Interviewer: The target is a HEAT repeat domain-containing protein from Lachnospiraceae, possibly a single domain of it: MALAGDSDKEVRVAAIKGLGKLSENEDALNTLVNMEEDSDADIREAVVTALGDATGSYVETQLSYCLGHEKDPKVLEAARNSLKKIRGEA

The starting design is a 90-residue minibinder: GKLKIDLKTLENMSFKDLKKIAEKAAAGIVIFDYDKGVSLEIPIVESEYDDKEEVLKKIDDFQKKNKIDKLSSKTIFNIFRLYDLLKKKQ

The two are predicted to dock like this:
């Protein structure tokens, strides 16, 4: 059953946050990665923020790639913050 | 030997599919871009260090050399999943 099937943006953001806390689950990580390219920058920002709460070797790599290719300033800032969190550079 | 796969196939593989093609050890991954007629080779390094940043640099260089703006987030995710699976086989 899909967690993010509601058209309400706030509900989708909450679902994204929940997926980040389940990041050792490969399906949850896969869902987050698929949403990383959402057309809505607010959703992309939520995804990269949720990745910062995740545990897993692939998360740092996804965020690093995002920094090299994302163009939206708020998504870039969120990705930087998430990388700092994962690397312990608060 | 080297594991050979095209970008479109790699992008669409599930984690189960990735584990299946990574069942045997390989010295590297050769990823073909059919549309551009080029390939990216990622050697599997016998190091205990995390070399994912070096792999990201190879991807970045490949994109710049061949004027590829961005690989999909799913393609990047699957490259690193496949890399990790093969590295554990060493």
């Amino acid at each position: 059953m899909a967690l993010a099937g509601d058209s309400d943006k706030e509900v989708r953001v909450a679902a994204i946050k929940g997926l980040g806390k389940l990041s050792e689950n490969e399906d949850a990580l896969n869902t987050l990665v698929n949403m990383e390219e959402d057309s809505d920058a607010d959703i992309r920002e939520a995804v990269v923020t949720a990745l910062g709460d995740a545990t897993g070797s692939y998360v740092e790599t996804q965020l690093s790639y995002c920094l090299g290719h994302e163009k939206d300033p708020k998504v870039l800032e969120a990705a930087r913050n998430s990388l700092k969190k994962i690397r312990g550079e608060a | 030997g080297k594991l050979k796969i095209d970008l479109k196939t790699l992008e669409n593989m599930s984690f189960k599919d990735l584990k299946k093609i990574a069942e045997k050890a390989a010295a590297g991954i050769v990823i073909f871009d059919y549309d551009k007629g080029v390939s990216l080779e990622i050697p599997i390094v016998e190091s205990e260090y995390d070399d994912k940043e070096e792999v990201l640099k190879k991807i970045d260089d490949f994109q710049k050399k061949n004027k590829i703006d961005k690989l999909s987030s799913k393609t990047i995710f699957n490259i690193f999943r496949l890399y990790d699976l093969l590295k554990k086989k060493q």

Designer: Every structure and effect on binding here is computed, so treat each as a plausible guess rather than a measurement.

Interviewer: The first step is S73Y, in the binder's helix 4. The serine lies against target Glu36 and Glu37 and hydrogen bonds to the latter. What does tyrosine do?

Designer: Predicted affinity increases, making this the incumbent, the design that further mutations build on. Tyr73 gives up the side-chain hydrogen bond but keeps the other contacts, reaches target Tyr65 and Cys66, and adds a backbone hydrogen bond to Gln62. The ring probably covers surface that serine is too small to reach.

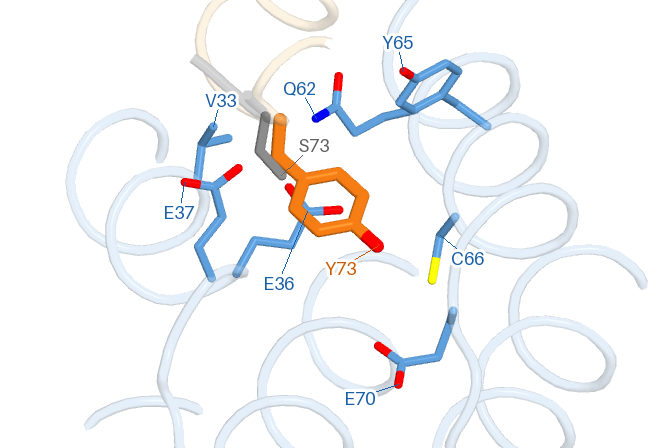
S73Y is shown with the old side chain gray, the new one orange and target residues blue, including Glu36, Glu37, Tyr65 and Cys66. These views use one predicted model apiece and draw its polar contacts as dashes; the text follows the consensus of the predictions, so the two can differ.

Interviewer: In helix 3, binder Glu53 forms a salt bridge with target Arg87. What about E53D?

Designer: Predicted binding is essentially unchanged, so glutamate stays. The shorter aspartate has no lasting target contact, and binder Lys52 stops packing against target Ser57. The salt bridge apparently contributes little.

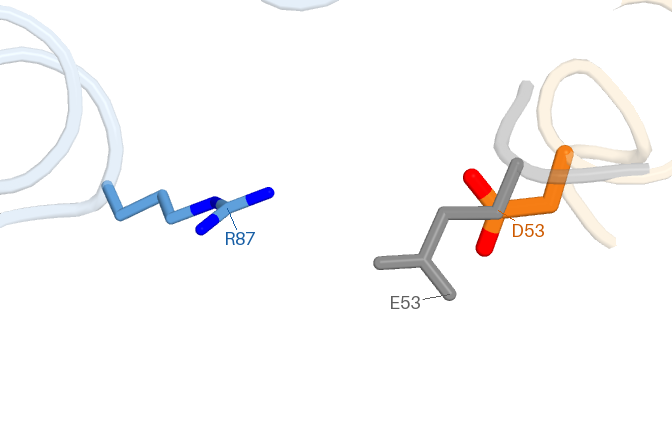
E53D is shown with target Arg87.

Interviewer: V45P changes a binder loop residue that has no steady contact with the target. How does it fare?

Designer: It comes out ahead in the prediction and is kept. Proline makes no steady contact either, and binder Lys52 loses its packing against target Ser57, so the contacts don't explain the gain. Proline may stiffen the loop in a useful shape.

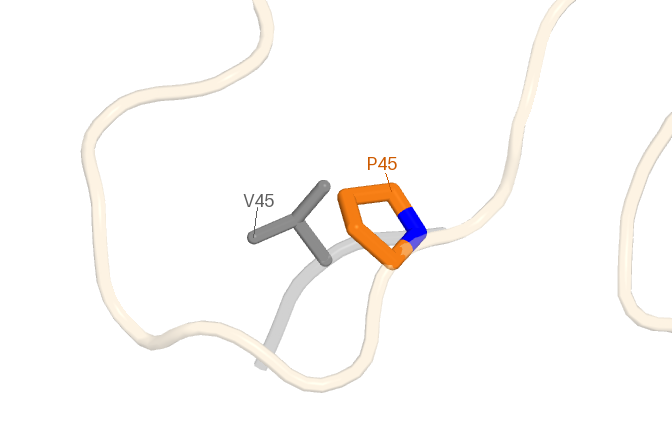
V45P is shown with no target residue near enough to draw.

Interviewer: Binder Phe77, in helix 4, rests against target Leu29, Val33, Tyr58 and Gln62. What happens with F77N?

Designer: Predicted affinity decreases, and the incumbent stands. Asparagine preserves a backbone hydrogen bond to target Gln62 but packs only against Val33. A small polar group seems a poor cover for this largely hydrophobic patch.

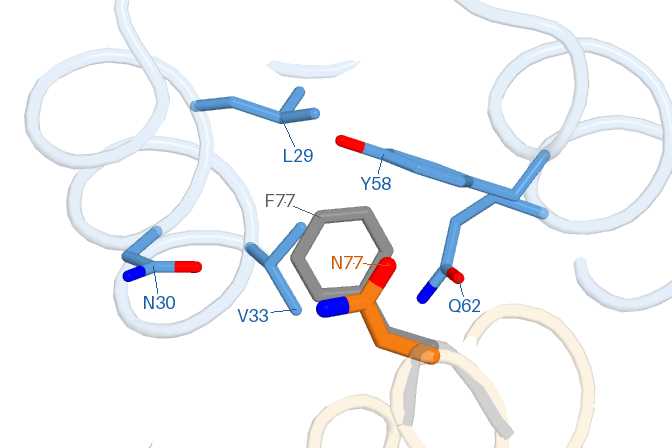
F77N is shown with target Leu29, Val33, Tyr58 and Gln62.

Interviewer: And S72L, where a serine in a binder loop just grazes target Glu37?

Designer: The prediction is about level, so serine remains. Leucine does settle against that glutamate, but a greasy side chain probably gains little beside a charged one.

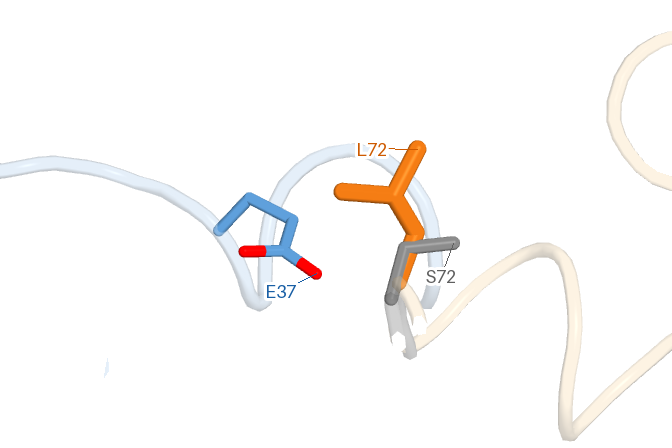
S72L is shown beside target Glu37.

Interviewer: Binder Lys52, in helix 3, hydrogen bonds to target Ser57 and touches Thr61. What does K52F give?

Designer: Predicted binding is about the same, and the mutation is dropped. The ring lies against both residues without the hydrogen bond, while binder Asp84 gains contact with target Tyr58. The gains and the loss may cancel.

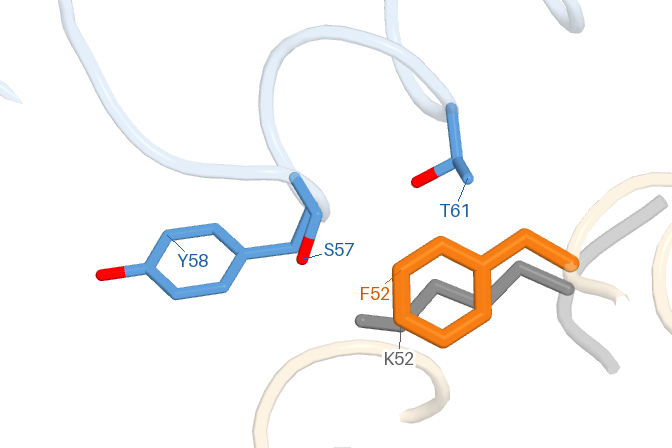
K52F is shown with target Ser57, Tyr58 and Thr61.

Interviewer: What if that lysine, beside target Ser57 and Thr61, keeps its charge through K52R?

Designer: Predicted affinity hardly moves, leaving the incumbent in place. Arginine hydrogen bonds to target Ser57 and leans on it instead of Thr61. One long, positive side chain seems much like the other here.

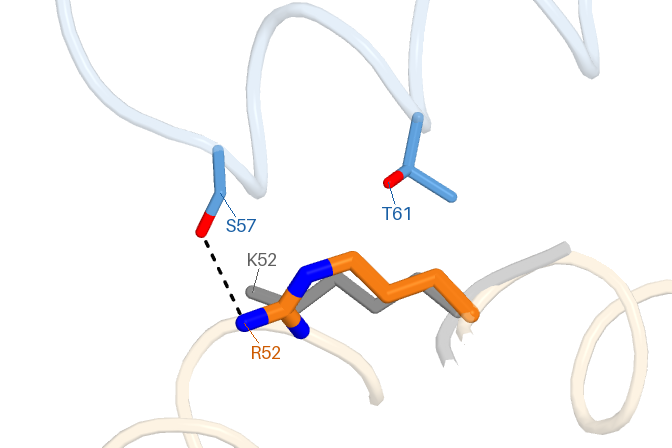
K52R is shown with target Ser57 and Thr61.

Interviewer: K52L/I76V replaces the same lysine along with Ile76, a helix 4 residue touching target Tyr65. What follows?

Designer: Predicted binding is improved, and both mutations carry forward. Leu52 fits against target Ser57, Tyr58 and Thr61, while Val76 still touches Tyr65. Binder Phe80 gains contact with target Gln62, and binder Asp84 with target Tyr58. Closer nonpolar packing is a plausible cause, though this step alone can't divide the credit.

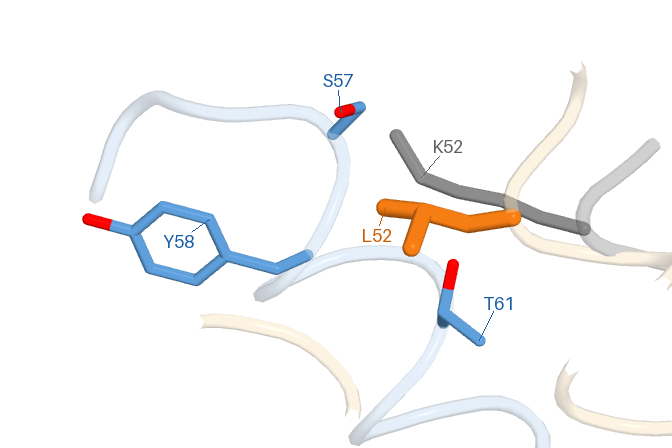
K52L is shown with target Ser57, Tyr58 and Thr61.

Interviewer: Binder Gln63, in helix 3, hydrogen bonds to target Tyr65 and His69. What about Q63E?

Designer: Predicted affinity increases, giving a new incumbent. Glutamate keeps both bonds and also packs against both residues. It has glutamine's reach, and its negative charge probably makes it a better acceptor for the tyrosine hydroxyl and the histidine ring's NH.

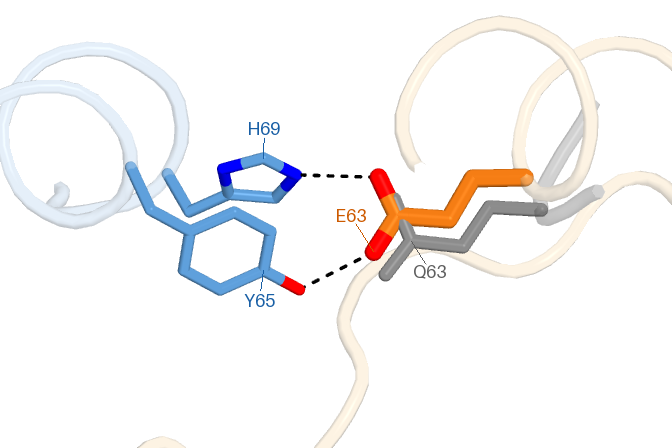
Q63E is shown with target Tyr65 and His69.

Interviewer: L52K restores lysine where leucine meets target Ser57, Tyr58 and Thr61, leaving binder Val76 in place. How does that compare?

Designer: It comes out far behind in the prediction, so leucine stays. Lysine touches only target Thr61, and binder Leu56, Lys74 and Phe80 lose their packing against target Thr61, Val33 and Gln62, respectively. This isolates Leu52 as important, at least alongside Val76, perhaps because it helps seat both helices.

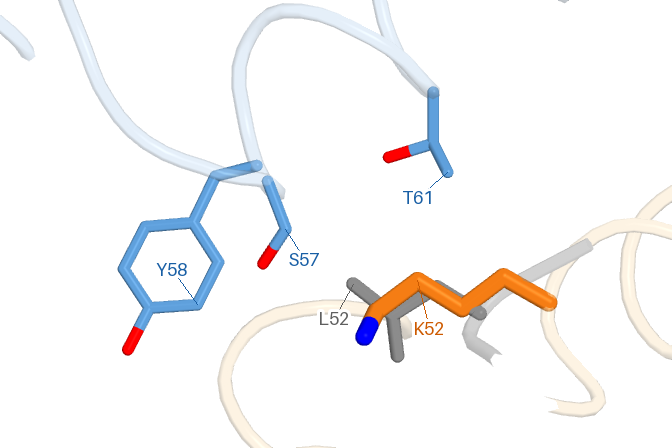
L52K is shown with target Ser57, Tyr58 and Thr61.

Interviewer: And L52Y, replacing the leucine on those same target residues?

Designer: Predicted binding is reduced, and the incumbent holds. Tyrosine keeps leucine's partners and adds a hydrogen bond to target Ser57, so the contacts offer no explanation. Since phenylalanine brought no gain earlier, the site may prefer a compact aliphatic group to a ring.

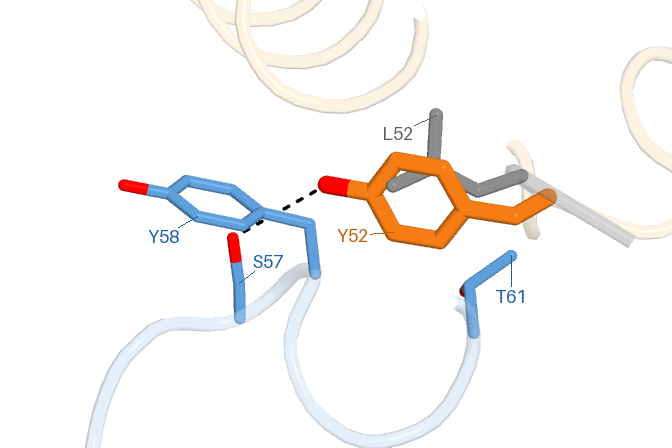
L52Y is shown with target Ser57, Tyr58 and Thr61.

Interviewer: A turn along helix 3, binder Leu56 sits against target Thr61 and Tyr65. What does L56H do?

Designer: It leaves predicted binding roughly unchanged and isn't adopted. Histidine retains those contacts and reaches target Ser64, with a hydrogen bond. That bond may only repay the cost of taking a polar ring out of water.

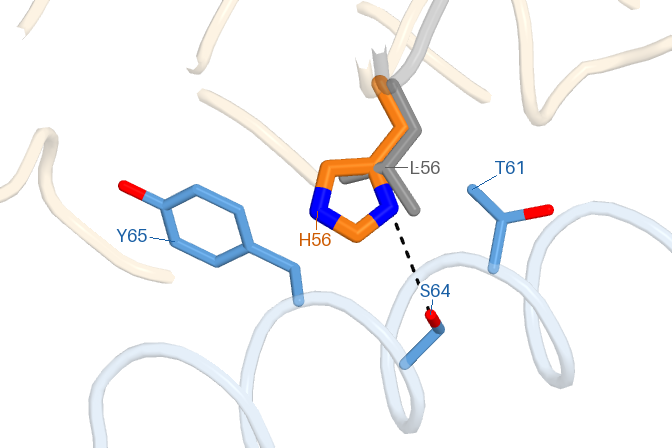
L56H is shown with target Thr61, Ser64 and Tyr65.

Interviewer: Binder Phe77 now lies against target Val33, Tyr58 and Gln62. What comes of F77K?

Designer: Predicted affinity decreases sharply, and the mutation is discarded. The binder can't be placed reliably, so there are no new contacts to describe. Burying a charge where the ring sat is the likely trouble.

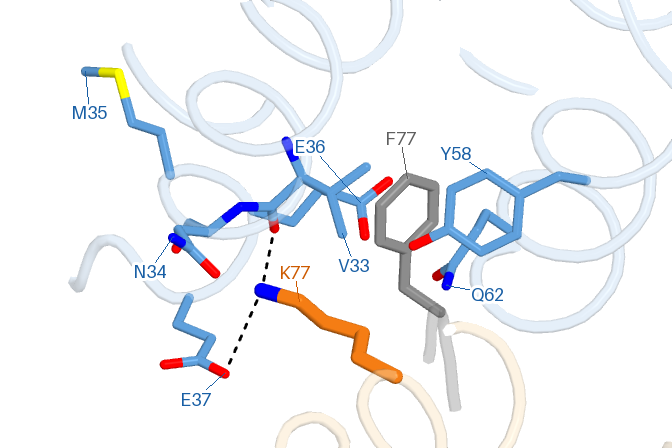
F77K is shown with target residues including Val33, Tyr58 and Gln62.

Interviewer: F77M puts a different nonpolar side chain on that patch. How does it do?

Designer: It comes out behind in the prediction, so Phe77 remains. Methionine keeps the ring's partners and adds target Leu29 and Asn30, while binder Arg81 gains a hydrogen bond to the backbone of target Glu26. However, binder Lys74 loses its bonds to target Asn30 and Asn34, and binder Phe80 leaves target Tyr65. A rigid ring may position its neighbours better.

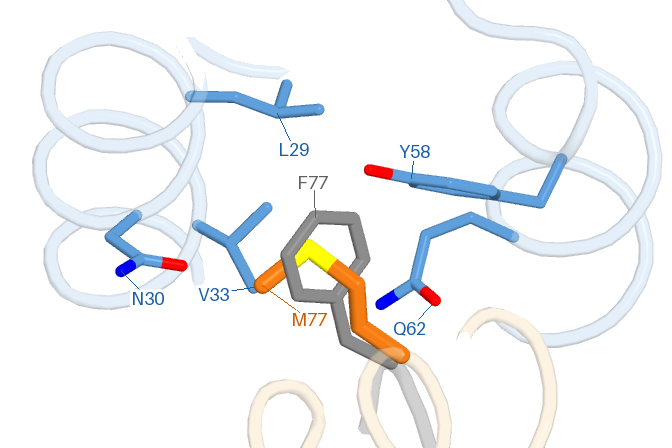
F77M is shown with target Leu29, Asn30, Val33, Tyr58 and Gln62.

Interviewer: Binder Glu63 touches and hydrogen bonds to target Tyr65 and His69. What is the effect of E63Y?

Designer: Predicted binding is greatly reduced, and glutamate is retained. Tyrosine finds no stable partner. Binder Asp60 picks up a hydrogen bond to target His69, and binder Leu56 touches target Ser64, but these apparently can't replace the glutamate's interactions.

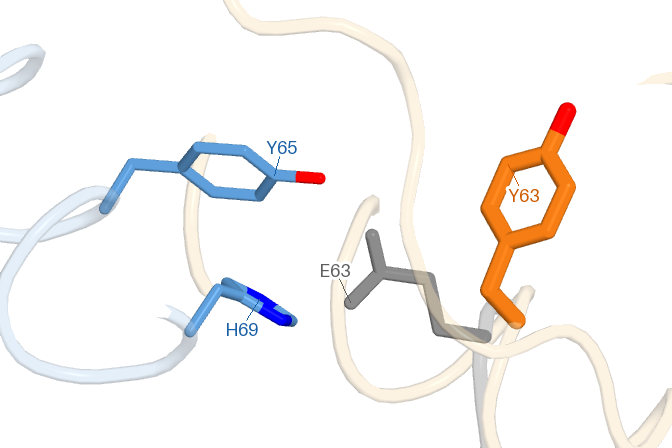
E63Y is shown with target Tyr65 and His69.

Interviewer: Leu71, in a binder loop, makes a backbone hydrogen bond to target Tyr65. What about L71Y?

Designer: There is a large decrease in predicted affinity, so leucine stays. The backbone bond survives, but binder Lys70 loses its salt bridge to target Glu37 and its contact with Tyr65, and binder Lys74 loses its bond to target Asn30. The bulkier ring may distort the loop.

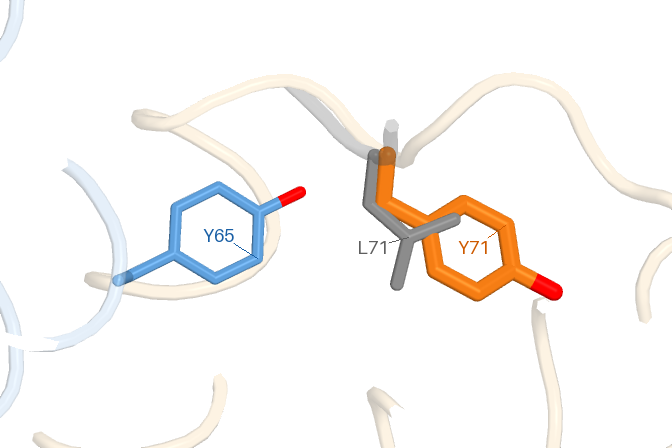
L71Y is shown with target Tyr65.

Interviewer: E63D keeps the charge of the glutamate that bonds to target Tyr65 and His69, on a shorter side chain. What happens?

Designer: Predicted binding is reduced, and the incumbent stands. Aspartate bonds only to target Tyr65. Binder Phe80 also loses contact with that tyrosine, and binder Asp84 loses its bond to target Ser57. Reach seems to matter as well as charge.

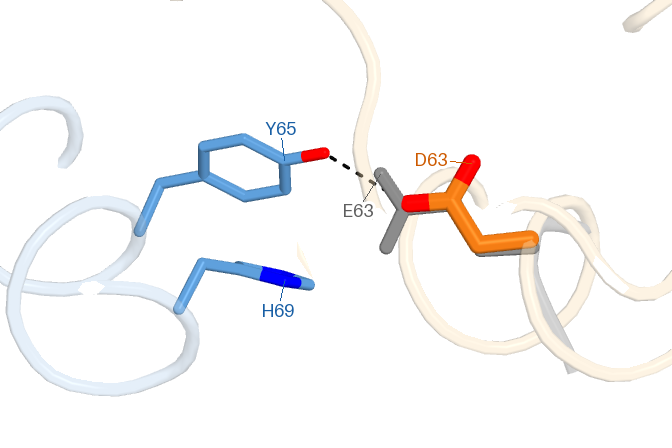
E63D is shown with target Tyr65 and His69.

Interviewer: F80H/D84I alters helix 4, where Phe80 covers target Tyr58, Thr61, Gln62 and Tyr65, and Asp84 hydrogen bonds to target Ser57 and touches Tyr58. How does the pair fare?

Designer: It comes out far behind in the prediction and is dropped. No dependable arrangement of the complex emerges. Making a central ring polar and removing a hydrogen bonding group could each hurt, but their effects can't be separated.

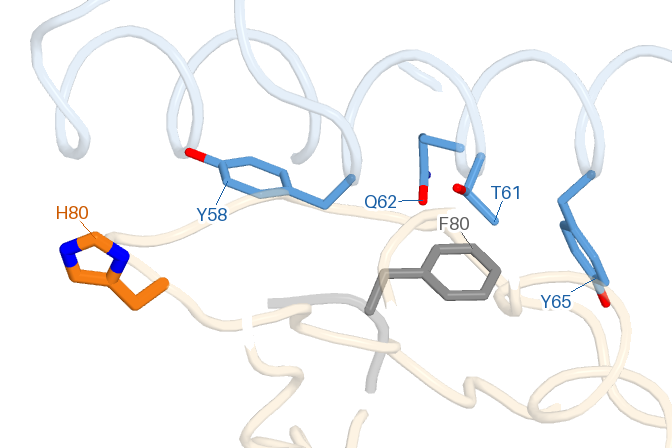
F80H is overlaid on the earlier design's pose, with target Tyr58, Thr61, Gln62 and Tyr65.

Interviewer: E63Y/L71M changes both the glutamate bonded to target Tyr65 and His69 and the leucine whose backbone bonds to that tyrosine. What is the result?

Designer: Predicted affinity decreases steeply, and neither mutation is kept. The binder's placement is too uncertain to read contacts from. E63Y was very costly alone and could account for this, so methionine's effect remains unknown.

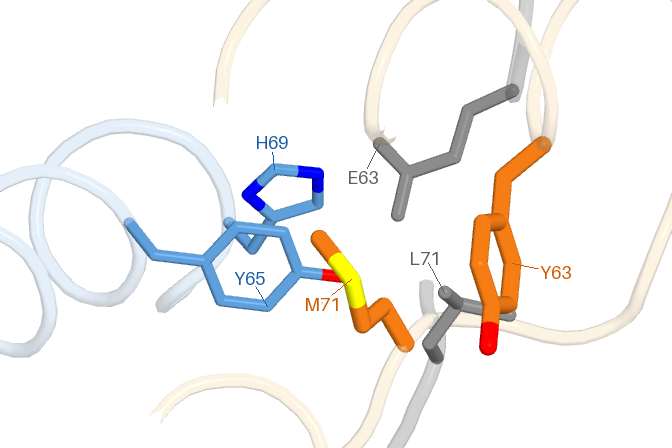
E63Y/L71M is overlaid on the earlier design's pose, with target Tyr65 and His69.

Interviewer: Which design is best overall?

Designer: The one carrying V45P/K52L/Q63E/S73Y/I76V comes out far ahead of the start in the prediction, with a confidently modelled interface. Its sequence is: GKLKIDLKTLENMSFKDLKKIAEKAAAGIVIFDYDKGVSLEIPIPESEYDDLEEVLKKIDDFEKKNKIDKLSYKTVFNIFRLYDLLKKKQ

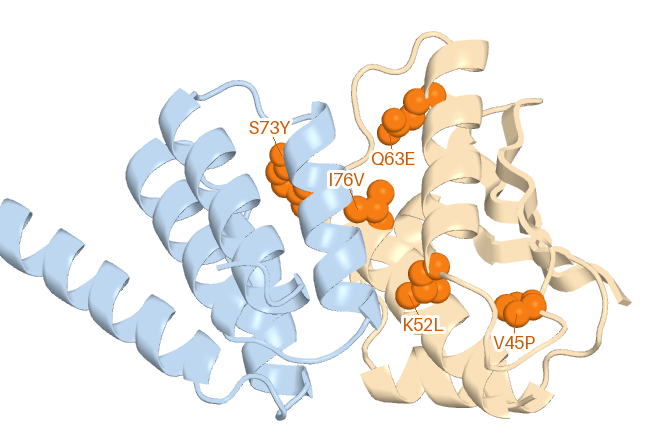
The final complex is shown with the target pale blue, the binder pale orange and the side chains changed by V45P/K52L/Q63E/S73Y/I76V as orange spheres.

Interviewer: So what does this target want from a binder?

Designer: The predictions favor aromatic rings along helix 4: Tyr73 against target Glu36, Glu37, Tyr65 and Cys66, and Phe77 against target Val33, Tyr58 and Gln62. Binder Phe80 and Asp84 look worth keeping too, though they were only changed together. On helix 3, they favor a compact, nonpolar leucine at 52, facing target Ser57, Tyr58 and Thr61, and a glutamate at 63, long enough to bond to both target Tyr65 and His69. In the binder's loops, Pro45 and Leu71 are favored, possibly for the shapes they support.

They disfavor asparagine, methionine and especially lysine at binder position 77, lysine or tyrosine at 52, aspartate or tyrosine at 63, and tyrosine at 71. Positions 53, 56 and 72 each tolerate the one mutation tried, without benefit. An extra contact does not by itself raise predicted affinity, so judge a side chain also by whether its neighbours keep theirs.